# A nanobody against a helical face of holo-[acyl-carrier-protein] synthase

This site on the clostridial holo-[acyl-carrier-protein] synthase posed a problem of mixed chemistry. Its helices placed proline and isoleucine among lysines, acids and asparagine, so a binder had to cover nonpolar surface without stranding polar groups away from water. All structures and outcomes here were predicted by a model, and none was measured.

Target sequence: MRILNGIDIIRISRIKNIIEKFGDKFINRVFLPNEIKYCESRGNKAIHYAVRIAAKEAVAKALGTGISKDISWKDIEVVNNDTGKPEVILHNEAKNVLKRMGGYDVSLSLSHEGNNAVAQVIILIKS

Starting nanobody: QVQLQESGGGLVQAGGSLRLSCAVSGISVSLAVMYWYRQAPGKQRELVAIIEPDGSTKYADSAKGRFTISRDNTKNTVYLQMDNLKPEDTAVYYCNALRNRKPYWGQGTQVTVSS

Backbone model:
């Protein structure tokens, strides 16, 4: 079995400024409905949007593709399970890439401190 | 208050067609991002189709060429025309409206495709 990983760190203030400038045009282009519901339910919304962008970037890095015309922001969805733990749902080409490489598990961790949001992804590849 | 009501599901033979409807009240479908999702038993929810306020559409790979999302602003209703249905299309289909950063979900309608 093989392990692939991805990590991304972004400034929360950068995301806050983008949301303030572009509003729903940015949010609707990047995030799926349940991601928006979660972020809008939180006190500091910018933190939660920022860690989700970091998560999408980290997943794209772990897949070896980056965000591109083939794998879009909306193909990578961050959800929270019943205990509040973040998990990843892959759609469309992101899901297909995972299947083709033999990936069967995607593990996500999110954190923030100060003006920084970070996401780490581990992908398990069957041997 | 916002309500979404799916209808048009049912049992159909492979190769057949169904048209799902999502009747919306409380918001205008022309001002929302409208989605169709589906979920088969034991599987994660899958995005199927999107229609944007400007009328542009996007489809999952599994739906391209077979499914068409559309809307009727006069009836405030969104449709999913499903052609050439396959057993793997069997799922509960959900309508979703995203307006002002708030998503609204319908209760879902069952589609069953027999071989």
């Amino acid at each position: 079995m093989r392990i692939l990983n991805g990590i991304d760190i972004i400034r929360i203030s950068r995301i806050k400024n983008i949301i303030e400038k572009f509003g729903d045009k940015f949010i609707n282009r990047v995030f799926l409905p349940n991601e928006i519901k979660y972020c809008e339910s939180r006190g500091n919304k910018a933190i939660h949007y920022a860690v989700r962008i970091a998560a999408k970037e980290a997943v794209a890095k772990a897949l070896g593709t980056g965000i591109s015309k083939d794998i879009s922001w909306k193909d990578i969805e961050v959800v929270n399970n019943d205990t509040g733990k973040p998990e990843v749902i892959l759609h469309n080409e992101a899901k297909n890439v995972l299947k083709r490489m033999g990936g069967y598990d995607v593990s996500l961790s999110l954190s923030h401190e100060g003006n920084n949001a970070v996401a780490q992804v581990i992908i398990l590849i069957k041997s | 208050q916002v309500q979404l009501q799916e209808s048009g599901g049912g049992l159909v033979q492979a190769g057949g067609s169904l048209r799902l409807s999502c009747a919306v009240s409380g918001i205008s479908v022309s001002l929302a991002v409208m989605y169709w999702y589906r979920q088969a038993p034991g599987k994660q929810r899958e995005l199927v189709a999107i229609i944007e306020p400007d009328g542009s559409t996007k489809y999952a790979d599994s739906a391209k060429g077979r499914f068409t999302i559309s809307r009727d602003n006069t009836k405030n209703t969104v449709y999913l025309q499903m052609d050439n249905l396959k057993p793997e299309d069997t799922a509960v289909y959900y309508c979703n409206a995203l307006r002002n950063r708030k998503p609204y979900w319908g209760q879902g309608t069952q589609v069953t495709v027999s071989s």

Numbering is sequential along each chain and follows no antibody scheme. Each mutant was made from, and compared with, the best design so far, called the template.

At the start, binder Y35, N96 and P103 gathered around target P33, and binder L98 lay against target I36. Binder R101 formed salt bridges with target D24 and E40.

## CDR3, CDR2 and the target's charged residues

Within the binder, the P103D substitution greatly decreased predicted affinity. This CDR3 proline had rested against target P33 and K37, whereas the mutant could not be placed reliably. Although aspartate might have paired with the lysine, the cost of burying a charge beside the target's proline probably dominated.

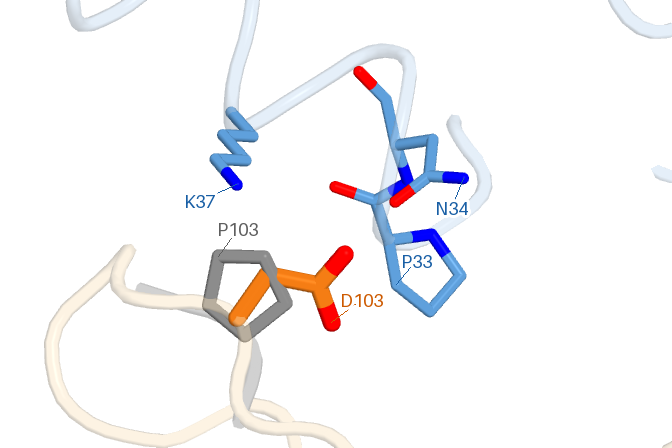
P103D laid onto the earlier pose near target P33, N34 and K37, with the old side chain gray, the new one orange and target residues blue. Dashes in these pictures mark polar contacts in a single prediction; the text goes by what most predictions agree on, which may be fewer bonds.

Following E52V, the binder was predicted to bind far more weakly. E52, in CDR2, had only grazed target K74, yet valine left no dependable binding pose. So faint a contact did not explain the size of the loss.

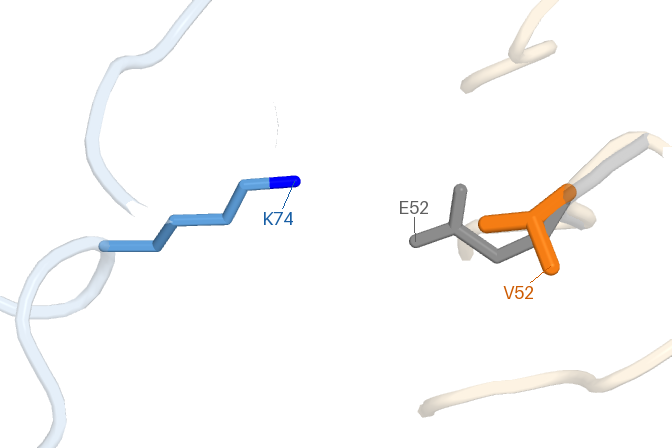
E52V laid onto the earlier pose beside target K74.

With I50W, predicted affinity improved. The CDR2 isoleucine had scarcely reached target K74, while tryptophan lay against it, and binder Y35 gained a hydrogen bond to the same lysine. The broad ring plausibly covered the lysine's hydrocarbon stem. This mutant became the template.

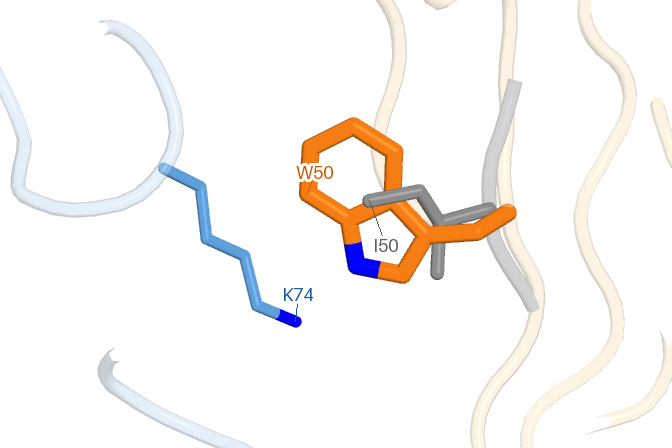
I50W beside target K74.

The R101K substitution hurt modelled binding severely. In CDR3, arginine had paired with target D24 and E40 while lying along I27 and I36; with lysine, no reliable pose emerged. Charge alone was apparently insufficient, perhaps because lysine lacked the reach and multiple hydrogen-bonding directions of arginine's flat guanidinium group.

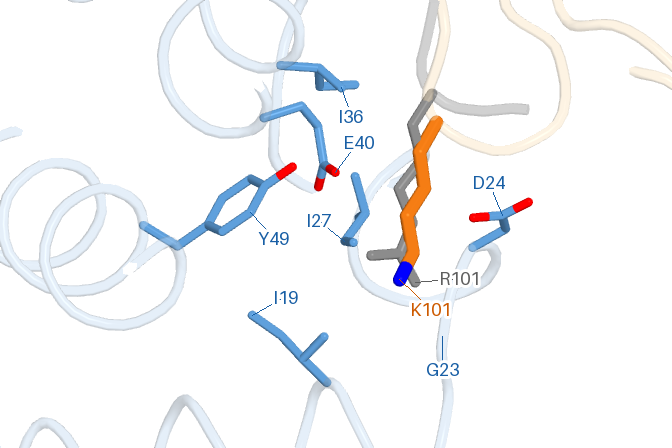
R101K among target residues including D24, I27, I36 and E40.

## The surface around target P33

Together, V33S, G55D and P103V decreased the binder's predicted affinity. In CDR1, serine retained little of V33's contact with target N28. Binder position 55 made no steady contact before or after, and V103 kept proline's contacts with target P33 and K37. Binder E52 gained a salt bridge to target K74, but binder R101 lost touch with target I36. Reduced packing may have outweighed the new charge pair, though no single substitution could be blamed.

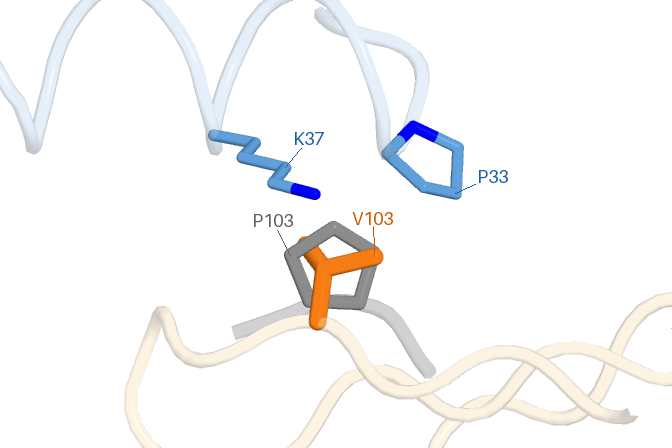
P103V beside target P33 and K37.

After Y35R, L98G and P103R, expected binding was much weaker, and the pose became uncertain. Binder Y35 had touched target P33 and hydrogen-bonded to K74, while binder L98 and P103 had covered target I36, P33 and K37. Removing the leucine side chain while adding positive charges near lysines could have harmed both packing and electrostatics.

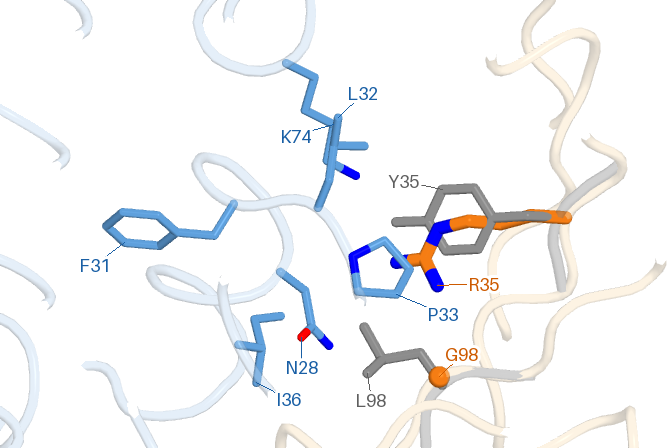
Y35R and L98G laid onto the earlier pose near target N28, P33, I36 and K74.

For N96K, R101T and P103V, computed affinity worsened sharply. These CDR3 positions had spanned the target from P33 to the acids D24 and E40, and the mutant had no credible placement. Threonine could not reproduce arginine's salt bridges, and lysine may have brought charge toward target P33, but their effects were not separated.

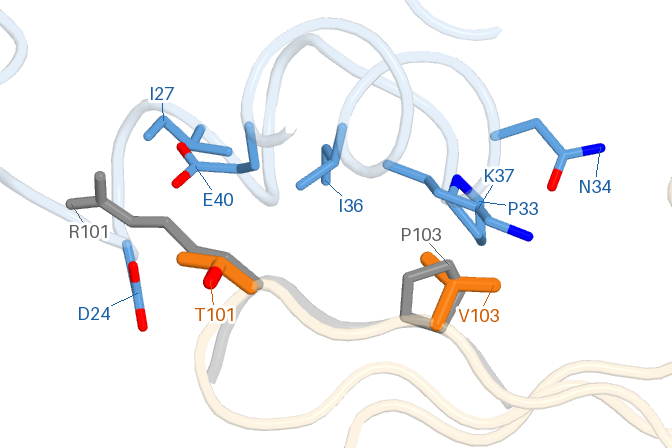
R101T and P103V laid onto the earlier pose near target D24, P33, K37 and E40.

Taken alone, P103R badly hurt predicted binding. Proline's fit against target P33 and K37 gave way to an unresolved pose. Repulsion from that lysine was possible, but the similar result with aspartate suggested that this position disfavored charge of either sign.

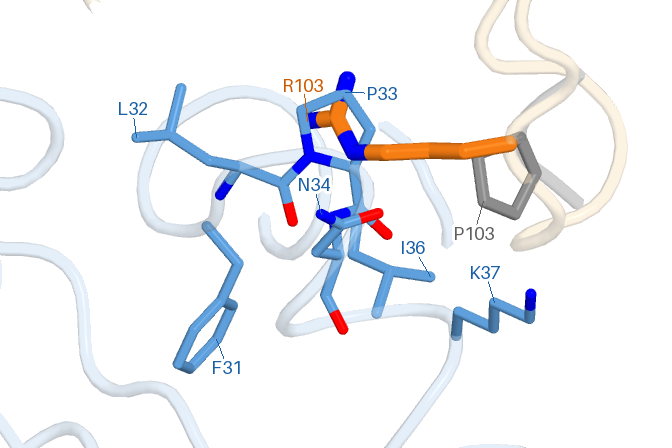
P103R laid onto the earlier pose near target P33, I36 and K37.

Within CDR1, Y35F greatly decreased modelled affinity. Tyrosine had offered packing to target P33 and a hydrogen bond to K74. Phenylalanine lacked only the hydroxyl, yet the binder could no longer be positioned with confidence, which pointed to an important role for that polar group.

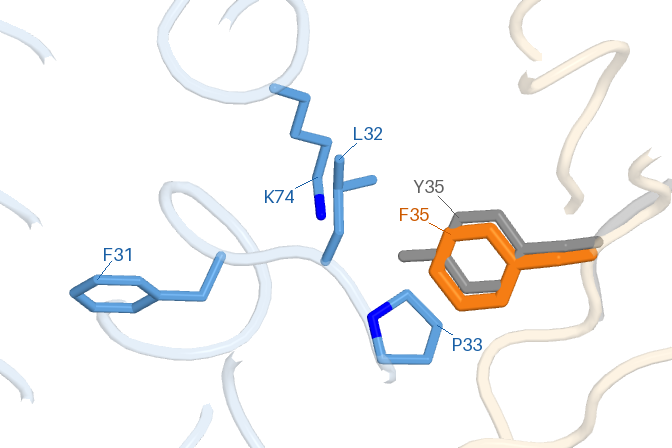
Y35F with target F31, L32, P33 and K74.

Following V33L, N96L and P103D, the binder was expected to bind far more weakly. The original residues had contacted target N28, P33 and K37, and no trustworthy pose remained. P103D had already been damaging alone and might have sufficed here, leaving the effects of the leucines unknown.

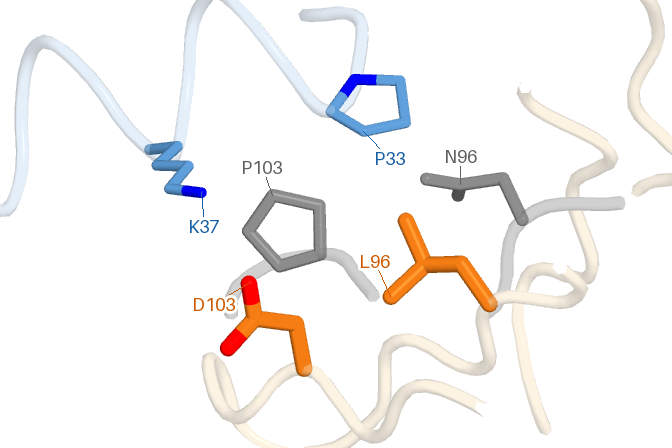
P103D and N96L beside target P33 and K37.

With N96Y, R101Q and P103R, computed affinity fell steeply. The template's contacts here, including packing against target P33 and salt bridges to D24 and E40, gave way to an uncertain placement. Neutral glutamine could not replace those charge pairs, although P103R alone might have accounted for the result.

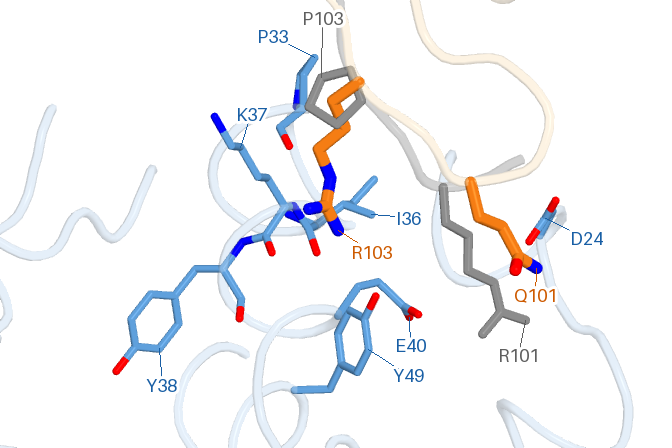
R101Q and P103R laid onto the earlier pose near target D24, P33, K37 and E40.

## The stretch from target D24 to N28

Combining V33Y, W50E and E52D helped predicted binding greatly. Where binder V33 had touched only target N28, tyrosine extended across D24, K25 and N28. Binder E50 exchanged tryptophan's packing against target K74 for a hydrogen bond to N28. Binder D52 just brushed target N28, whereas E52 had lacked a steady partner in the template.

The pose also shifted. Binder Y35 left target P33 and K74 to hydrogen-bond with N28, binder Y37 met target P33, and binder L98 reached target D24. The framework contact between binder Q44 and target I89 disappeared. Surrounding the target's N28 amide with polar partners and packing plausibly drove the gain, though credit belonged to the substitutions as a group. All three entered the template.

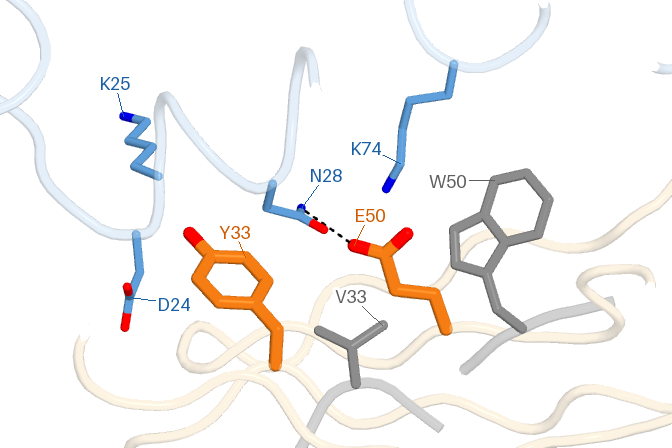
V33Y and W50E with target D24, K25, N28 and K74.

Within the binder, Y33I greatly decreased predicted affinity. Isoleucine kept the contact with target N28 but gave up D24 and K25, and a new salt bridge from binder E50 to target K74 did not compensate. Tyrosine's reach along this helix therefore appeared important.

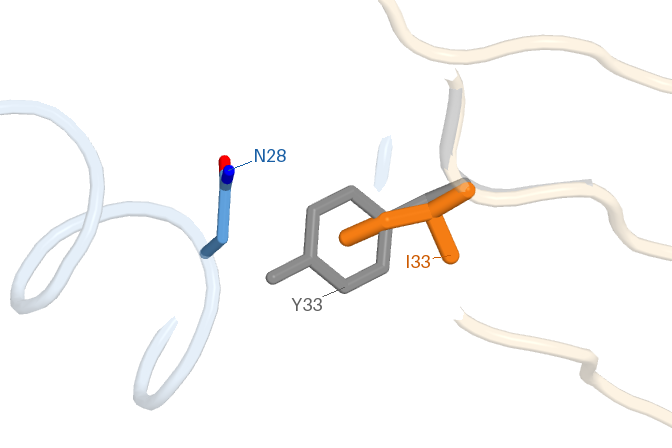
Y33I beside target N28, with the old binder laid onto the new pose.

Following R99K, the binder was predicted to bind about as strongly as before. Both CDR3 side chains only skimmed target D24, so exchanging one positive group for another probably mattered little. The template kept R99.

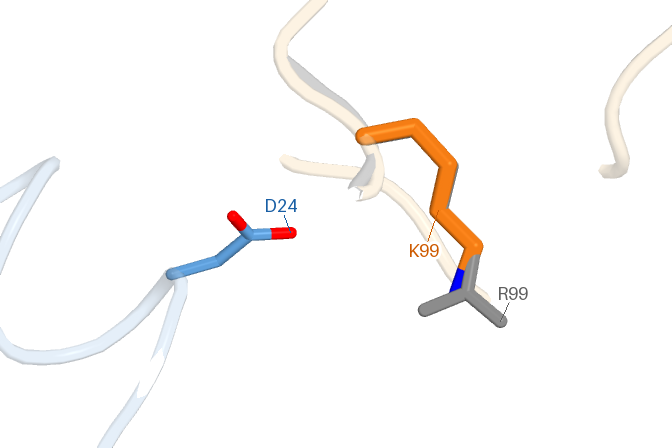
R99K beside target D24.

With K58T, modelled affinity worsened. Neither lysine nor threonine at this CDR2 position engaged the target consistently, so the contacts offered no explanation.

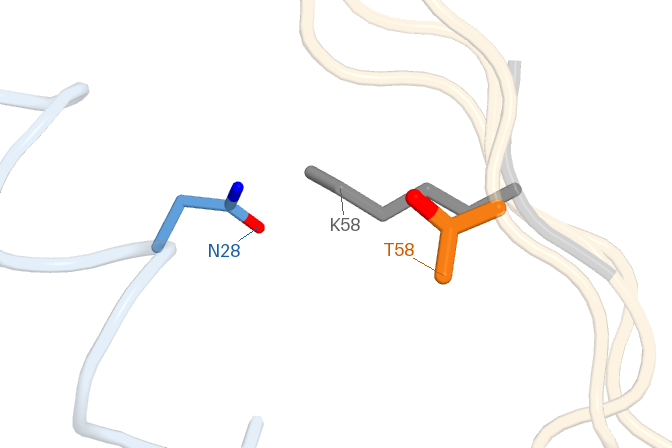
K58T with target N28.

## Packing from target N28 to I36

On its own, P103V helped predicted binding. In the shifted pose, proline had rested against target P33, I36 and K37; valine retained P33 and I36. Its branched nonpolar side chain may have fitted that patch better, or freed the loop from proline's constraint, though no added contact explained the gain. Its earlier appearances had involved other substitutions and a different template. This mutant became the template.

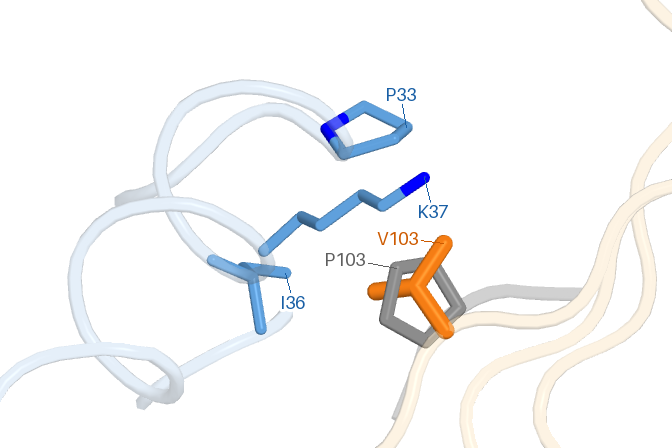
P103V beside target P33, I36 and K37.

Together, Y33L, E50I and K58R greatly decreased expected affinity. Leucine reached target N28 but not D24 or K25, isoleucine lost glutamate's hydrogen bond to N28, and binder position 58 went from brushing N28 to placing positive charge near target K74. The pose shifted and regained several starting contacts, including binder Y35 against target P33, while Y35 lost its hydrogen bond to target N28. Dismantling the network around that asparagine was a likely cause, though the substitutions were not separated.

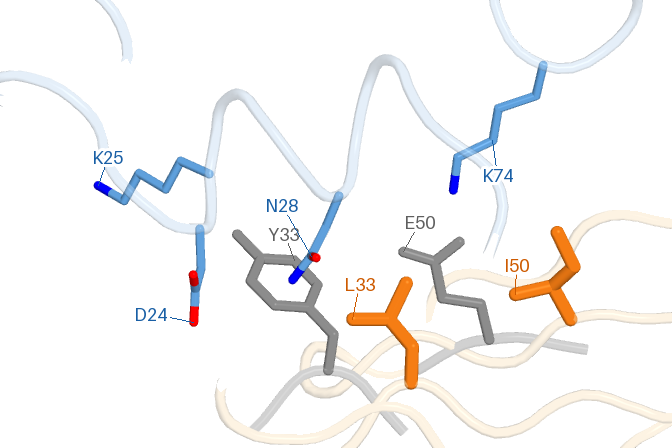
Y33L and E50I with target D24, K25, N28 and K74.

## The whole interface

The best design was the template established by P103V. It carried V33Y, I50E, E52D and P103V relative to the start, had a confidently modelled interface, and was predicted to bind far better.

Final nanobody: QVQLQESGGGLVQAGGSLRLSCAVSGISVSLAYMYWYRQAPGKQRELVAEIDPDGSTKYADSAKGRFTISRDNTKNTVYLQMDNLKPEDTAVYYCNALRNRKVYWGQGTQVTVSS

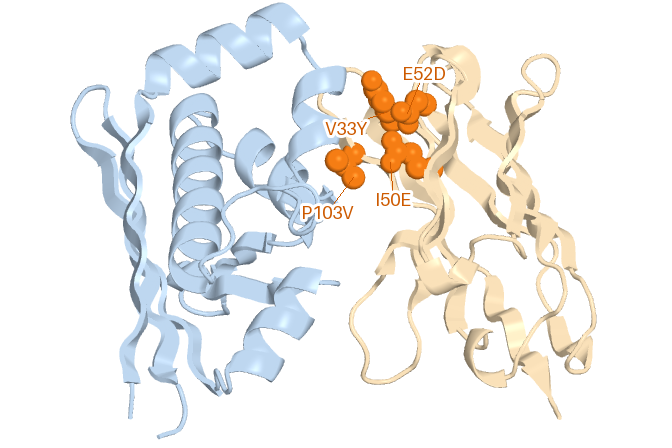
The final complex, with the target pale blue, the binder pale orange and side chains that differ from the start as orange spheres.

The predictions favored a binder that surrounded target N28 with polar partners while covering the neighboring nonpolar patch. That meant tyrosine at binder position 33, spanning target D24, K25 and N28, with binder Y35 and E50 hydrogen-bonding to the asparagine. Binder position 101 called for arginine, which in the final pose paired with target E40, lay along I27 and made a backbone hydrogen bond with D24. Nonpolar binder L98 and V103, with framework Y37 and W105, covered target P33 and I36.

The predictions disfavored charge at binder position 103, smaller aliphatic replacements for Y33, and even lysine in place of R101. They also argued against K58T and, in the earlier pose, against E52V or removing the Y35 hydroxyl.